Changing a two-helix minibinder against an Asticcacaulis CBM6 domain protein

The starting design is a 77-residue minibinder that lays two helices against a CBM6 domain-containing protein from Asticcacaulis. Every structure and binding outcome here is a computed prediction, and none comes from an assay.

Target sequence: MLNRRLCLAGMTGASLSVMAGIARAADPLLVYADGLAPGWWIGGWTKNTPQFPLEDQKPVQLTMEGWNAFTFQTGTPVDTTAYKTLTIVVHGGDEGKQEFKLSAKLGDKVVSQEMNVKCQKGQWGRVDVPLSRMKIKGPIDTLFLQNKSPDKMAPFYVNFVLFQ

Starting binder sequence: DFLNSPEGLQALISVIKEIIAALVKKNLEAIDNSWKPKSKAEKKEIARYRKMLKKYVKLLAKVQKKYAEEKKKEAQQ

The predicted pose of the binder on its target:
């Protein structure tokens, strides 16, 4: 009984916490963590550098001109009802104060409310967006980040984008 | 043989997902504590958690692809 469960642990997998816990929380779906997750790609019209080395992480570096947009896209639409939270980790670099709107799309159709995200100077910040606040209508294939001001923002950084 | 059956692959997927969930938690905790000074050993451990997370996410995608292939074969029989 116990040995069969531990047999799969030989894949460096089952920690004691994994065996002790009942997996009632949603299994996370990664979009980007020090690189794109499988099946995802970057789009939009914002200057960006994926896997930019910053403080021992490899975020996407973004330089958003006024009205610029940046996307994470997938070919396999996500059923967001399986999750509660969209997590995004941001860093404001040397200047901070960058603000962007986060929304979700299916193809060219915006299917969520916009959520505001603000970066802090010199700090990593974790933003846990309740998916219920996004009011998503159906599946999504795009996370859409946009500078909704006319002003260019100093470089900022995005990492650990995931549904959980 | 077990890893070639849909049942074995589904069990493997379940274990990998639990590992990924634990690693996500560890990595987000490191982000939450990123303001604190860290020793070289602590930085190395955090880097190891990030490396492990990347490894298991790739493994999950590979195993899920294999599971889909085996389910397709089963449906065609």
């Amino acid at each position: 009984m116990l040995n069969r469960r531990l047999c799969l642990a030989g894949m460096t997998g089952a920690s004691l916490s994994v065996m002790a816990g009942i997996a009632r929380a949603a299994d996370p779906l990664l979009v980007y963590a020090d690189g794109l997750a499988p099946g995802w790609w970057i789009g939009g019209w914002t200057k960006n550098t994926p896997q930019f080395p910053l403080e021992d992480q490899k975020p996407v570096q973004l330089t958003m001109e006024g009205w610029n947009a940046f996307t994470f896209q997938t070919g396999t639409p996500v059923d967001t009802t399986a999750y509660k939270t969209l997590t995004i980790v941001v860093h404001g670099g040397d200047e901070g104060k960058q603000e962007f709107k986060l929304s979700a799309k299916l193809g060219d159709k915006v299917v969520s409310q916009e959520m505001n995200v603000k970066c802090q100077k010199g700090q990593w910040g974790r933003v846990d967006v309740p998916l219920s606040r996004m009011k998503i209508k159906g599946p999504i294939d795009t996370l859409f980040l946009q500078n909704k001001s006319p002003d260019k923002m100093a470089p900022f950084y995005v990492n650990f984008v995931l549904f959980q | 043989d077990f890893l070639n059956s849909p049942e074995g692959l589904q069990a493997l997927i379940s274990v990998i997902k639990e590992i990924i969930a634990a690693l996500v938690k560890k990595n987000l905790e490191a982000i939450d504590n990123s303001w604190k000074p860290k020793s070289k050993a602590e930085k190395k451990e955090i880097a190891r958690y990030r490396k492990m997370l990347k490894k298991y996410v790739k493994l999950l995608a590979k195993v899920q692809k294999k599971y889909a292939e085996e389910k397709k074969k089963e449906a065609q029989q």

On binder helix 1, Val15 touches target Leu8, Lys17 forms a salt bridge with target Asp27, and Ala21 and Val24 rest on target Pro28, with Val24 also reaching Leu162. Further along, binder Asn27, Leu28 and Ile31 cover a surface made of target Thr87, Val89, Arg126 and Phe160. Binder Asp32 pairs with that Arg126, and Ser34, in the connecting loop, lies against target Trp124.

On helix 2, binder Arg50 forms a salt bridge with target Asp34, hydrogen bonds to the backbone of Asp56 and leans on Phe160. Binder Leu53 and Val57 sit on target Leu30, while Val57 and Ala61 meet target Pro38. Each step below changes one binder residue and is compared with the baseline, meaning the best design up to that point.

Introduced into this binder, Lys43Ala is a large predicted setback for binding. Lys43, on helix 2, only grazes target Asp56, and alanine makes no lasting contact. The binder shifts, bringing Leu28 onto target Phe160 and Arg50 onto target Gln57, while Ser34 leaves target Trp124. These contacts don't explain so large a loss, though the lysine's positive charge may help near an acidic target residue. The starting design remains the baseline.

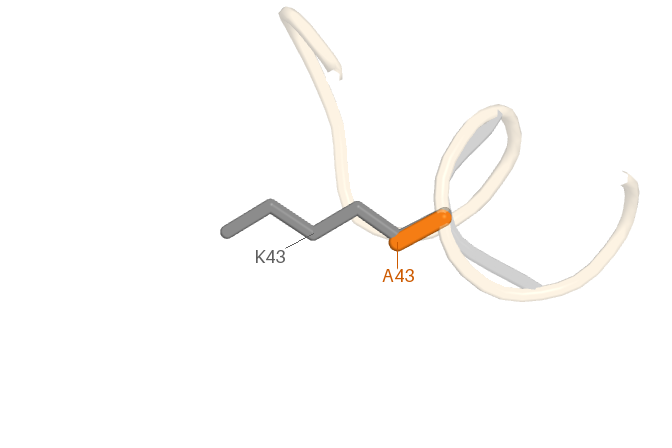
Lys43Ala with the old binder laid onto the new pose, the old side chain gray and the new one orange; target residues, blue in these close-ups, are too distant to be drawn here. Throughout, dashed lines are the polar contacts of just the one model drawn; the text follows the consensus of the predictions, so the two can differ.

Arg48Gln has essentially no effect on predicted binding. Neither side chain at this helix 2 position holds a contact with the target, so removing the charge appears to cost nothing at the interface. Arg48 stays.

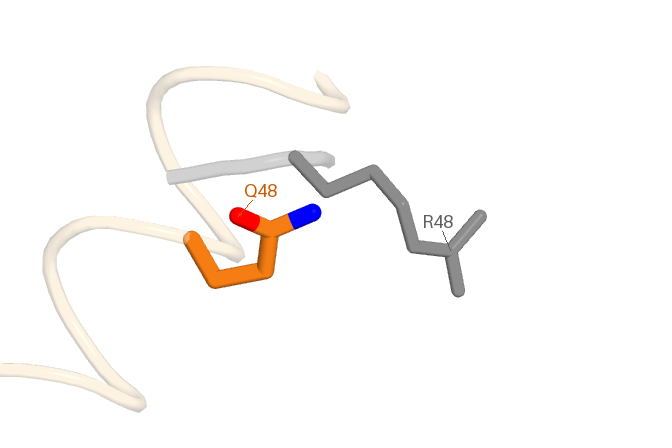
Arg48Gln, with no target residue near enough to draw.

With Glu18Ala, the binder is expected to bind about as tightly. The glutamate on helix 1 has no steady partner, whereas the alanine touches target Ile22. The pose moves and binder Ser34 loses target Trp124, so a small gain may be offset by a small loss. The change is not kept.

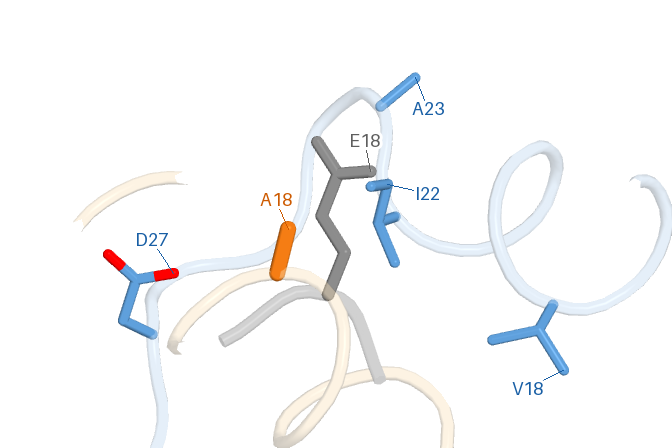
Glu18Ala beside target Val18, Ile22, Ala23 and Asp27.

Predicted binding to the target under Lys17Asn is improved. On helix 1, the lysine's salt bridge with target Asp27 gives way to a hydrogen bond from the asparagine, which still rests against that residue as the pose adjusts. Giving up a charge pair may sound costly, but exposed salt bridges are often worth little, since water competes for both charges and a long lysine must lose flexibility. The shorter amide plausibly suits this spacing better. Asn17 becomes part of the baseline.

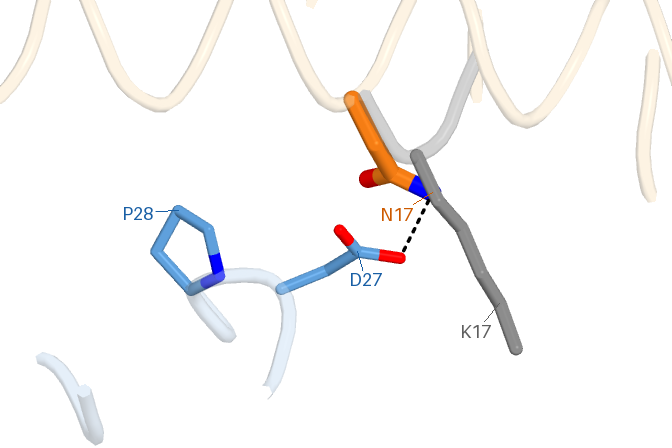
Lys17Asn with target Asp27 and Pro28.

Ile46Leu comes out as a neutral change for predicted binding. Neither isomer at this helix 2 position keeps a contact with the target. A shift in pose brings binder Ile31 against target Trp124, but that yields no clear benefit, and the baseline retains Ile46.

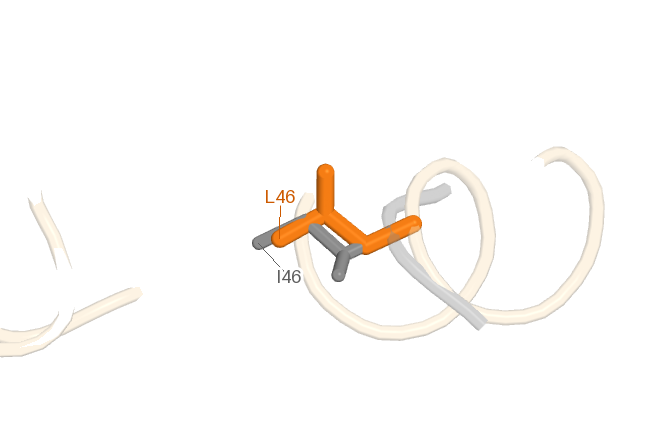
Ile46Leu, with no target residue close enough to appear.

Lys54Met improves binding in the prediction. The lysine on helix 2 only brushes target Asp34 and Gln51, while methionine settles against target Ala33 and Ala37. It has a similar reach to lysine but no charged tip to keep hydrated, so it is probably better suited to covering these small nonpolar side chains. The gain comes even though the binder shifts and its Val57 loses contact with target Pro38. The baseline now carries Lys17Asn + Lys54Met.

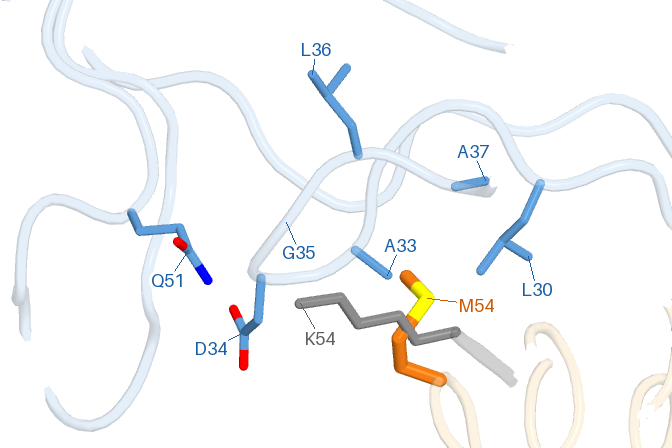
Lys54Met among target Leu30, Ala33, Asp34, Gly35, Leu36, Ala37 and Gln51.

With Gln10Phe, the binder should hold on about as tightly, by the model's estimate. This position is early in helix 1, and although the pose changes, the ring finds no stable partner, just as the glutamine has none. A large hydrophobic group generally needs a surface to bury against before it helps. The baseline keeps Gln10.

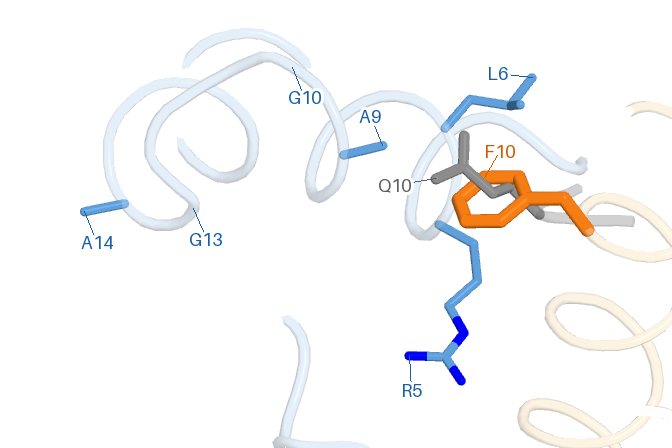
Gln10Phe near target Arg5, Leu6, Ala9, Gly10, Gly13 and Ala14.

Under Glu7Leu, computed binding is preserved. The change replaces an acid with a nonpolar side chain near the start of helix 1. The binder moves, but neither residue engages the target consistently, and leucine is not carried forward.

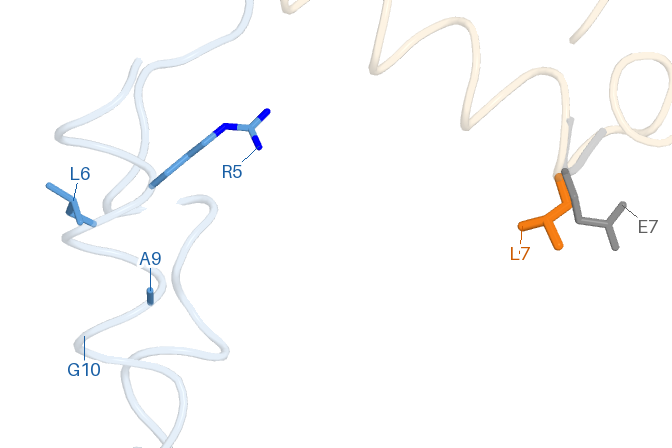
Glu7Leu near target Arg5, Leu6, Ala9 and Gly10.

Introduced into the baseline, Tyr67Phe is predicted to be neutral for binding. It removes a hydroxyl far along helix 2, where neither ring has a steady contact with the target. There is no interface hydrogen bond to lose, and the accompanying shift in pose makes little difference. Tyr67 stays.

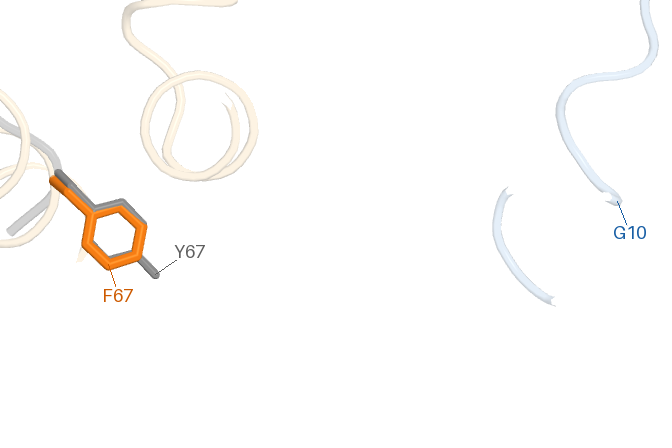
Tyr67Phe with target Gly10.

Glu18Asp has no appreciable effect on modelled binding. With the pose shifted, the shorter acid on helix 1 forms a salt bridge with target Arg24, where glutamate has no regular partner. It also lies close to the like charge of target Asp27, so attraction and repulsion may roughly cancel. As with alanine here, a new contact brings no net gain, and Glu18 is retained.

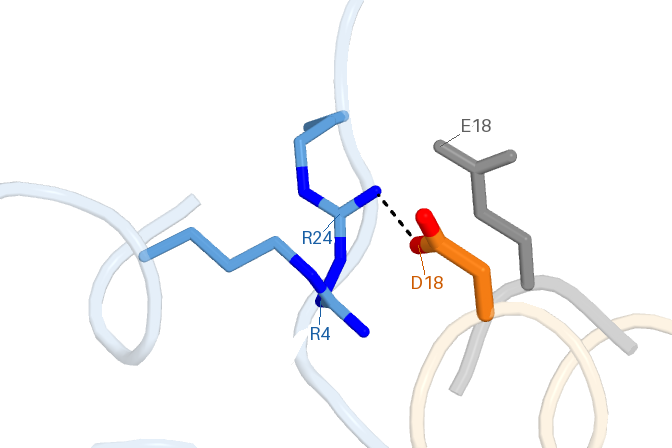
Glu18Asp with target Arg4 and Arg24.

With Glu7Gln, the binder is expected to bind much as before. Glutamine keeps the shape of this helix 1 side chain while removing its charge. The pose shifts without giving it a target partner, which suggests the charge matters little here. The baseline is unchanged.

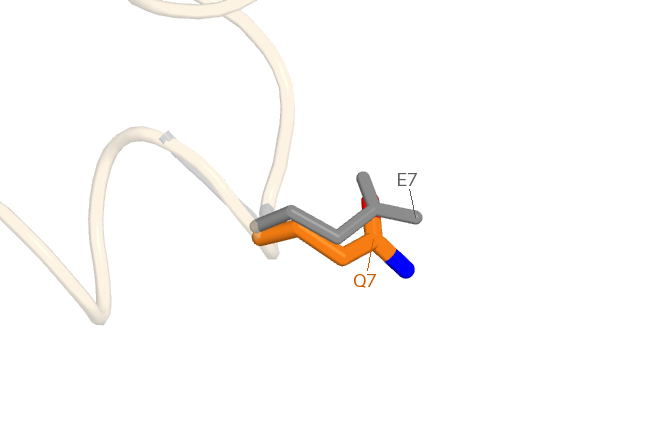
Glu7Gln, with the old binder overlaid on the new pose and no target residue in drawing range.

Predicted binding is also preserved under Glu7Thr. Threonine is shorter, branched and usually less comfortable in a helix, yet apart from some movement of the binder there is little to see. Like glutamate, it holds no target contact, and it is not adopted.

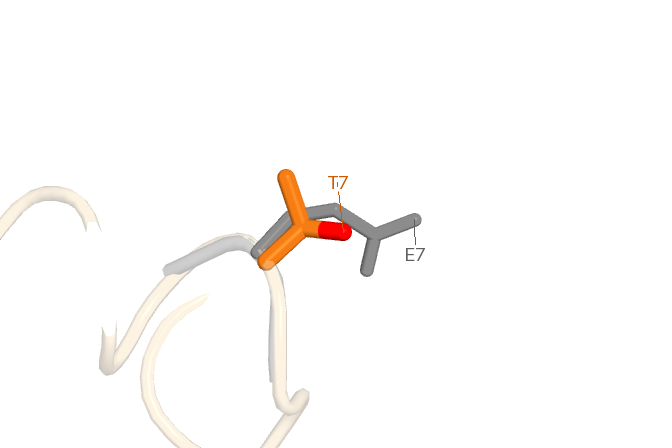
Glu7Thr, with the old binder superimposed on the new pose and no target residue near enough to show.

Ser14Thr is a neutral change for binding, as modelled. It adds a methyl group on helix 1 while keeping a hydroxyl. The pose moves, but neither residue settles against the target, so the extra carbon seems to have nothing to fill. Ser14 remains.

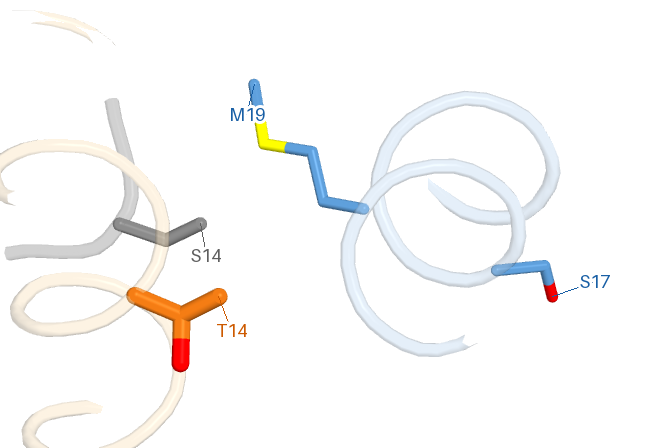
Ser14Thr near target Ser17 and Met19.

Glu7Trp leaves predicted binding about where it is. Even this large ring makes no sustained contact in the shifted pose. Since acidic, polar, aliphatic and aromatic residues all fare alike, binder position 7 most likely lies outside the working interface. The baseline keeps its glutamate.

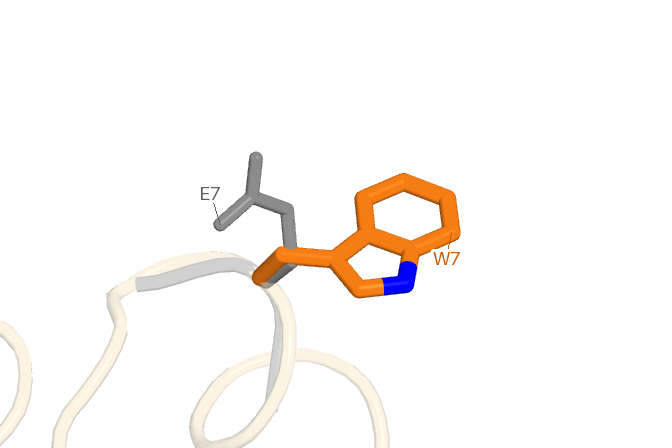
Glu7Trp, with the old binder laid onto the new pose and no target residue close enough to draw.

With Pro6Lys, the binder is expected to bind about as tightly as the baseline. The change trades a rigid ring at the beginning of helix 1 for a flexible, charged side chain. The pose shifts, but neither residue has a dependable hold on the target, and Pro6 is kept.

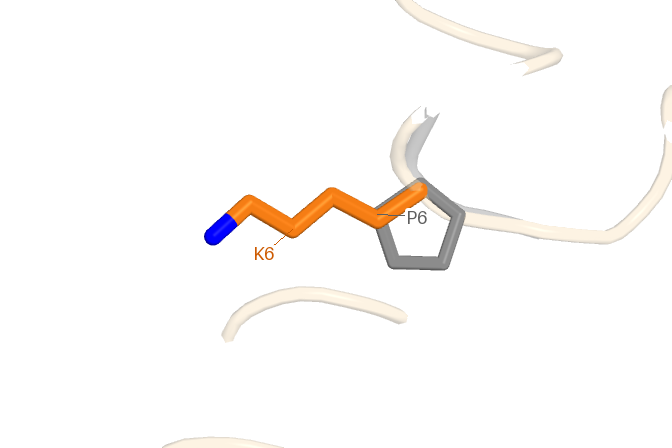
Pro6Lys, with the old binder overlaid on the new pose and no target residue near enough to include.

Under Arg50Trp, predicted binding is severely impaired. In the baseline this helix 2 arginine pairs with target Asp34, hydrogen bonds to the Asp56 backbone and lies against Gln57 and Phe160. Tryptophan spreads over target Ala33, Asp34, Gln57, Asn159 and Phe160 and even hydrogen bonds to Asp34, but it loses both the salt bridge and the backbone bond.

The rearrangement reaches helix 1 as well. Binder Val24 and Leu28 move onto target Phe160, and Leu28 gains a backbone hydrogen bond with target Arg126, while Asn17 lets go of target Asp27 and Val24 leaves target Leu162. The broader packing apparently cannot replace a well-placed positive charge, and the bulky ring may also push the binder out of position. Arg50 stays.

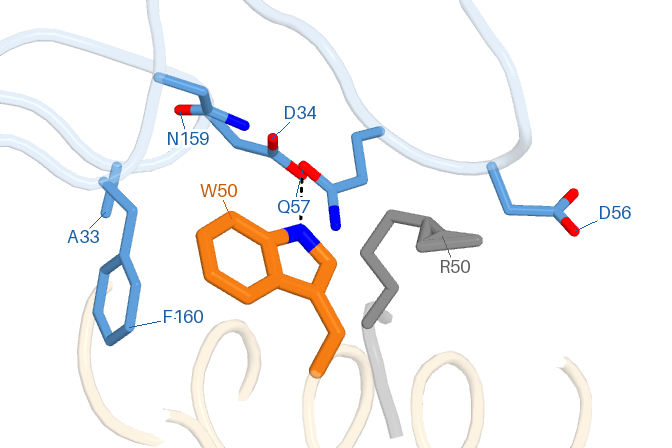
Arg50Trp among target Ala33, Asp34, Asp56, Gln57, Asn159 and Phe160.

Arg50Asn is a large setback for predicted binding too. In the shifted pose, asparagine manages a hydrogen bond to target Asp34 but has no salt bridge, no bond to the Asp56 backbone and no packing against Gln57 or Phe160. A large replacement and a small one both do badly while still bonding to Asp34, so the likely requirement is arginine's combination of charge, reach and hydrogen bond donors. The baseline is unchanged.

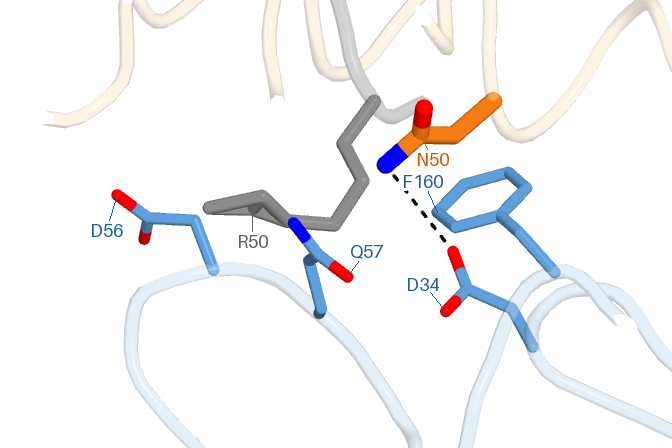
Arg50Asn with target Asp34, Asp56, Gln57 and Phe160.

Leu53Ser sharply weakens modelled binding. Leucine on helix 2 sits against target Leu30, and the small, polar serine loses that contact. The binder also shifts, pulling its Leu28 off target Thr87. The leucine pair probably provides hydrophobic burial that helps seat both helices, and Leu53 is kept.

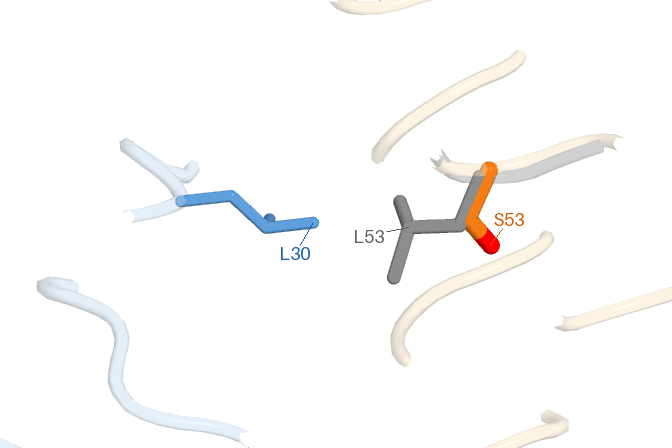
Leu53Ser with target Leu30, the old binder laid onto the new pose.

The best design overall is Lys17Asn + Lys54Met. It is predicted to bind far better than the starting design, and its interface is modelled with confidence. Binder Lys58 now joins Ala61 on target Pro38, while binder Val15 and Ser34 no longer hold their original contacts.

Final binder sequence: DFLNSPEGLQALISVINEIIAALVKKNLEAIDNSWKPKSKAEKKEIARYRKMLMKYVKLLAKVQKKYAEEKKKEAQQ

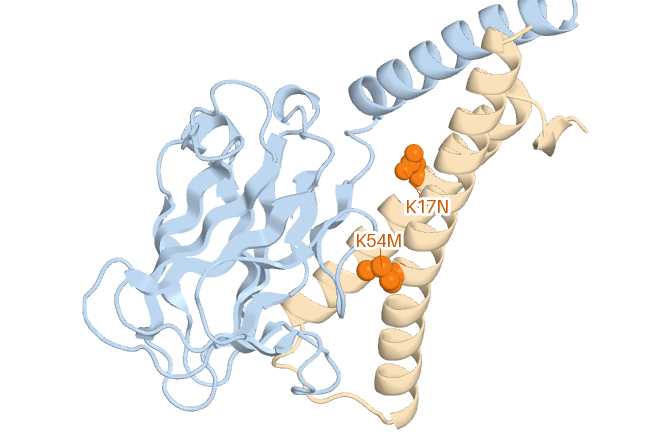
The whole final complex, with the target pale blue, the binder pale orange and the side chains that differ from the start shown as orange spheres.

For this target, the predictions favor a helix 2 with arginine at binder position 50 to engage target Asp34 and the Asp56 backbone, a substantial hydrophobic residue such as leucine at 53 against target Leu30, and methionine at 54 over target Ala33 and Ala37. They also favor keeping lysine at 43, though the reason is unclear. On helix 1, a short, neutral asparagine at 17 is preferred to lysine opposite target Asp27.

The rest of the modelled interface is largely nonpolar packing. Binder Ala21, Val24, Asn27, Leu28 and Ile31 cover target Pro28, Thr87, Val89, Phe160 and Leu162, binder Val57, Lys58 and Ala61 cover target Leu30 and Pro38, and binder Asp32 adds a salt bridge to target Arg126. None of these binder positions is varied here, so their ideal side chains remain open.

The predictions argue against replacing Arg50 with a neutral residue, large or small, making position 53 small and polar, or trimming Lys43 to alanine. They show no benefit from the changes tried at binder positions 6, 7, 10, 14, 18, 46, 48 and 67, where the original side chains have no steady contact with the target.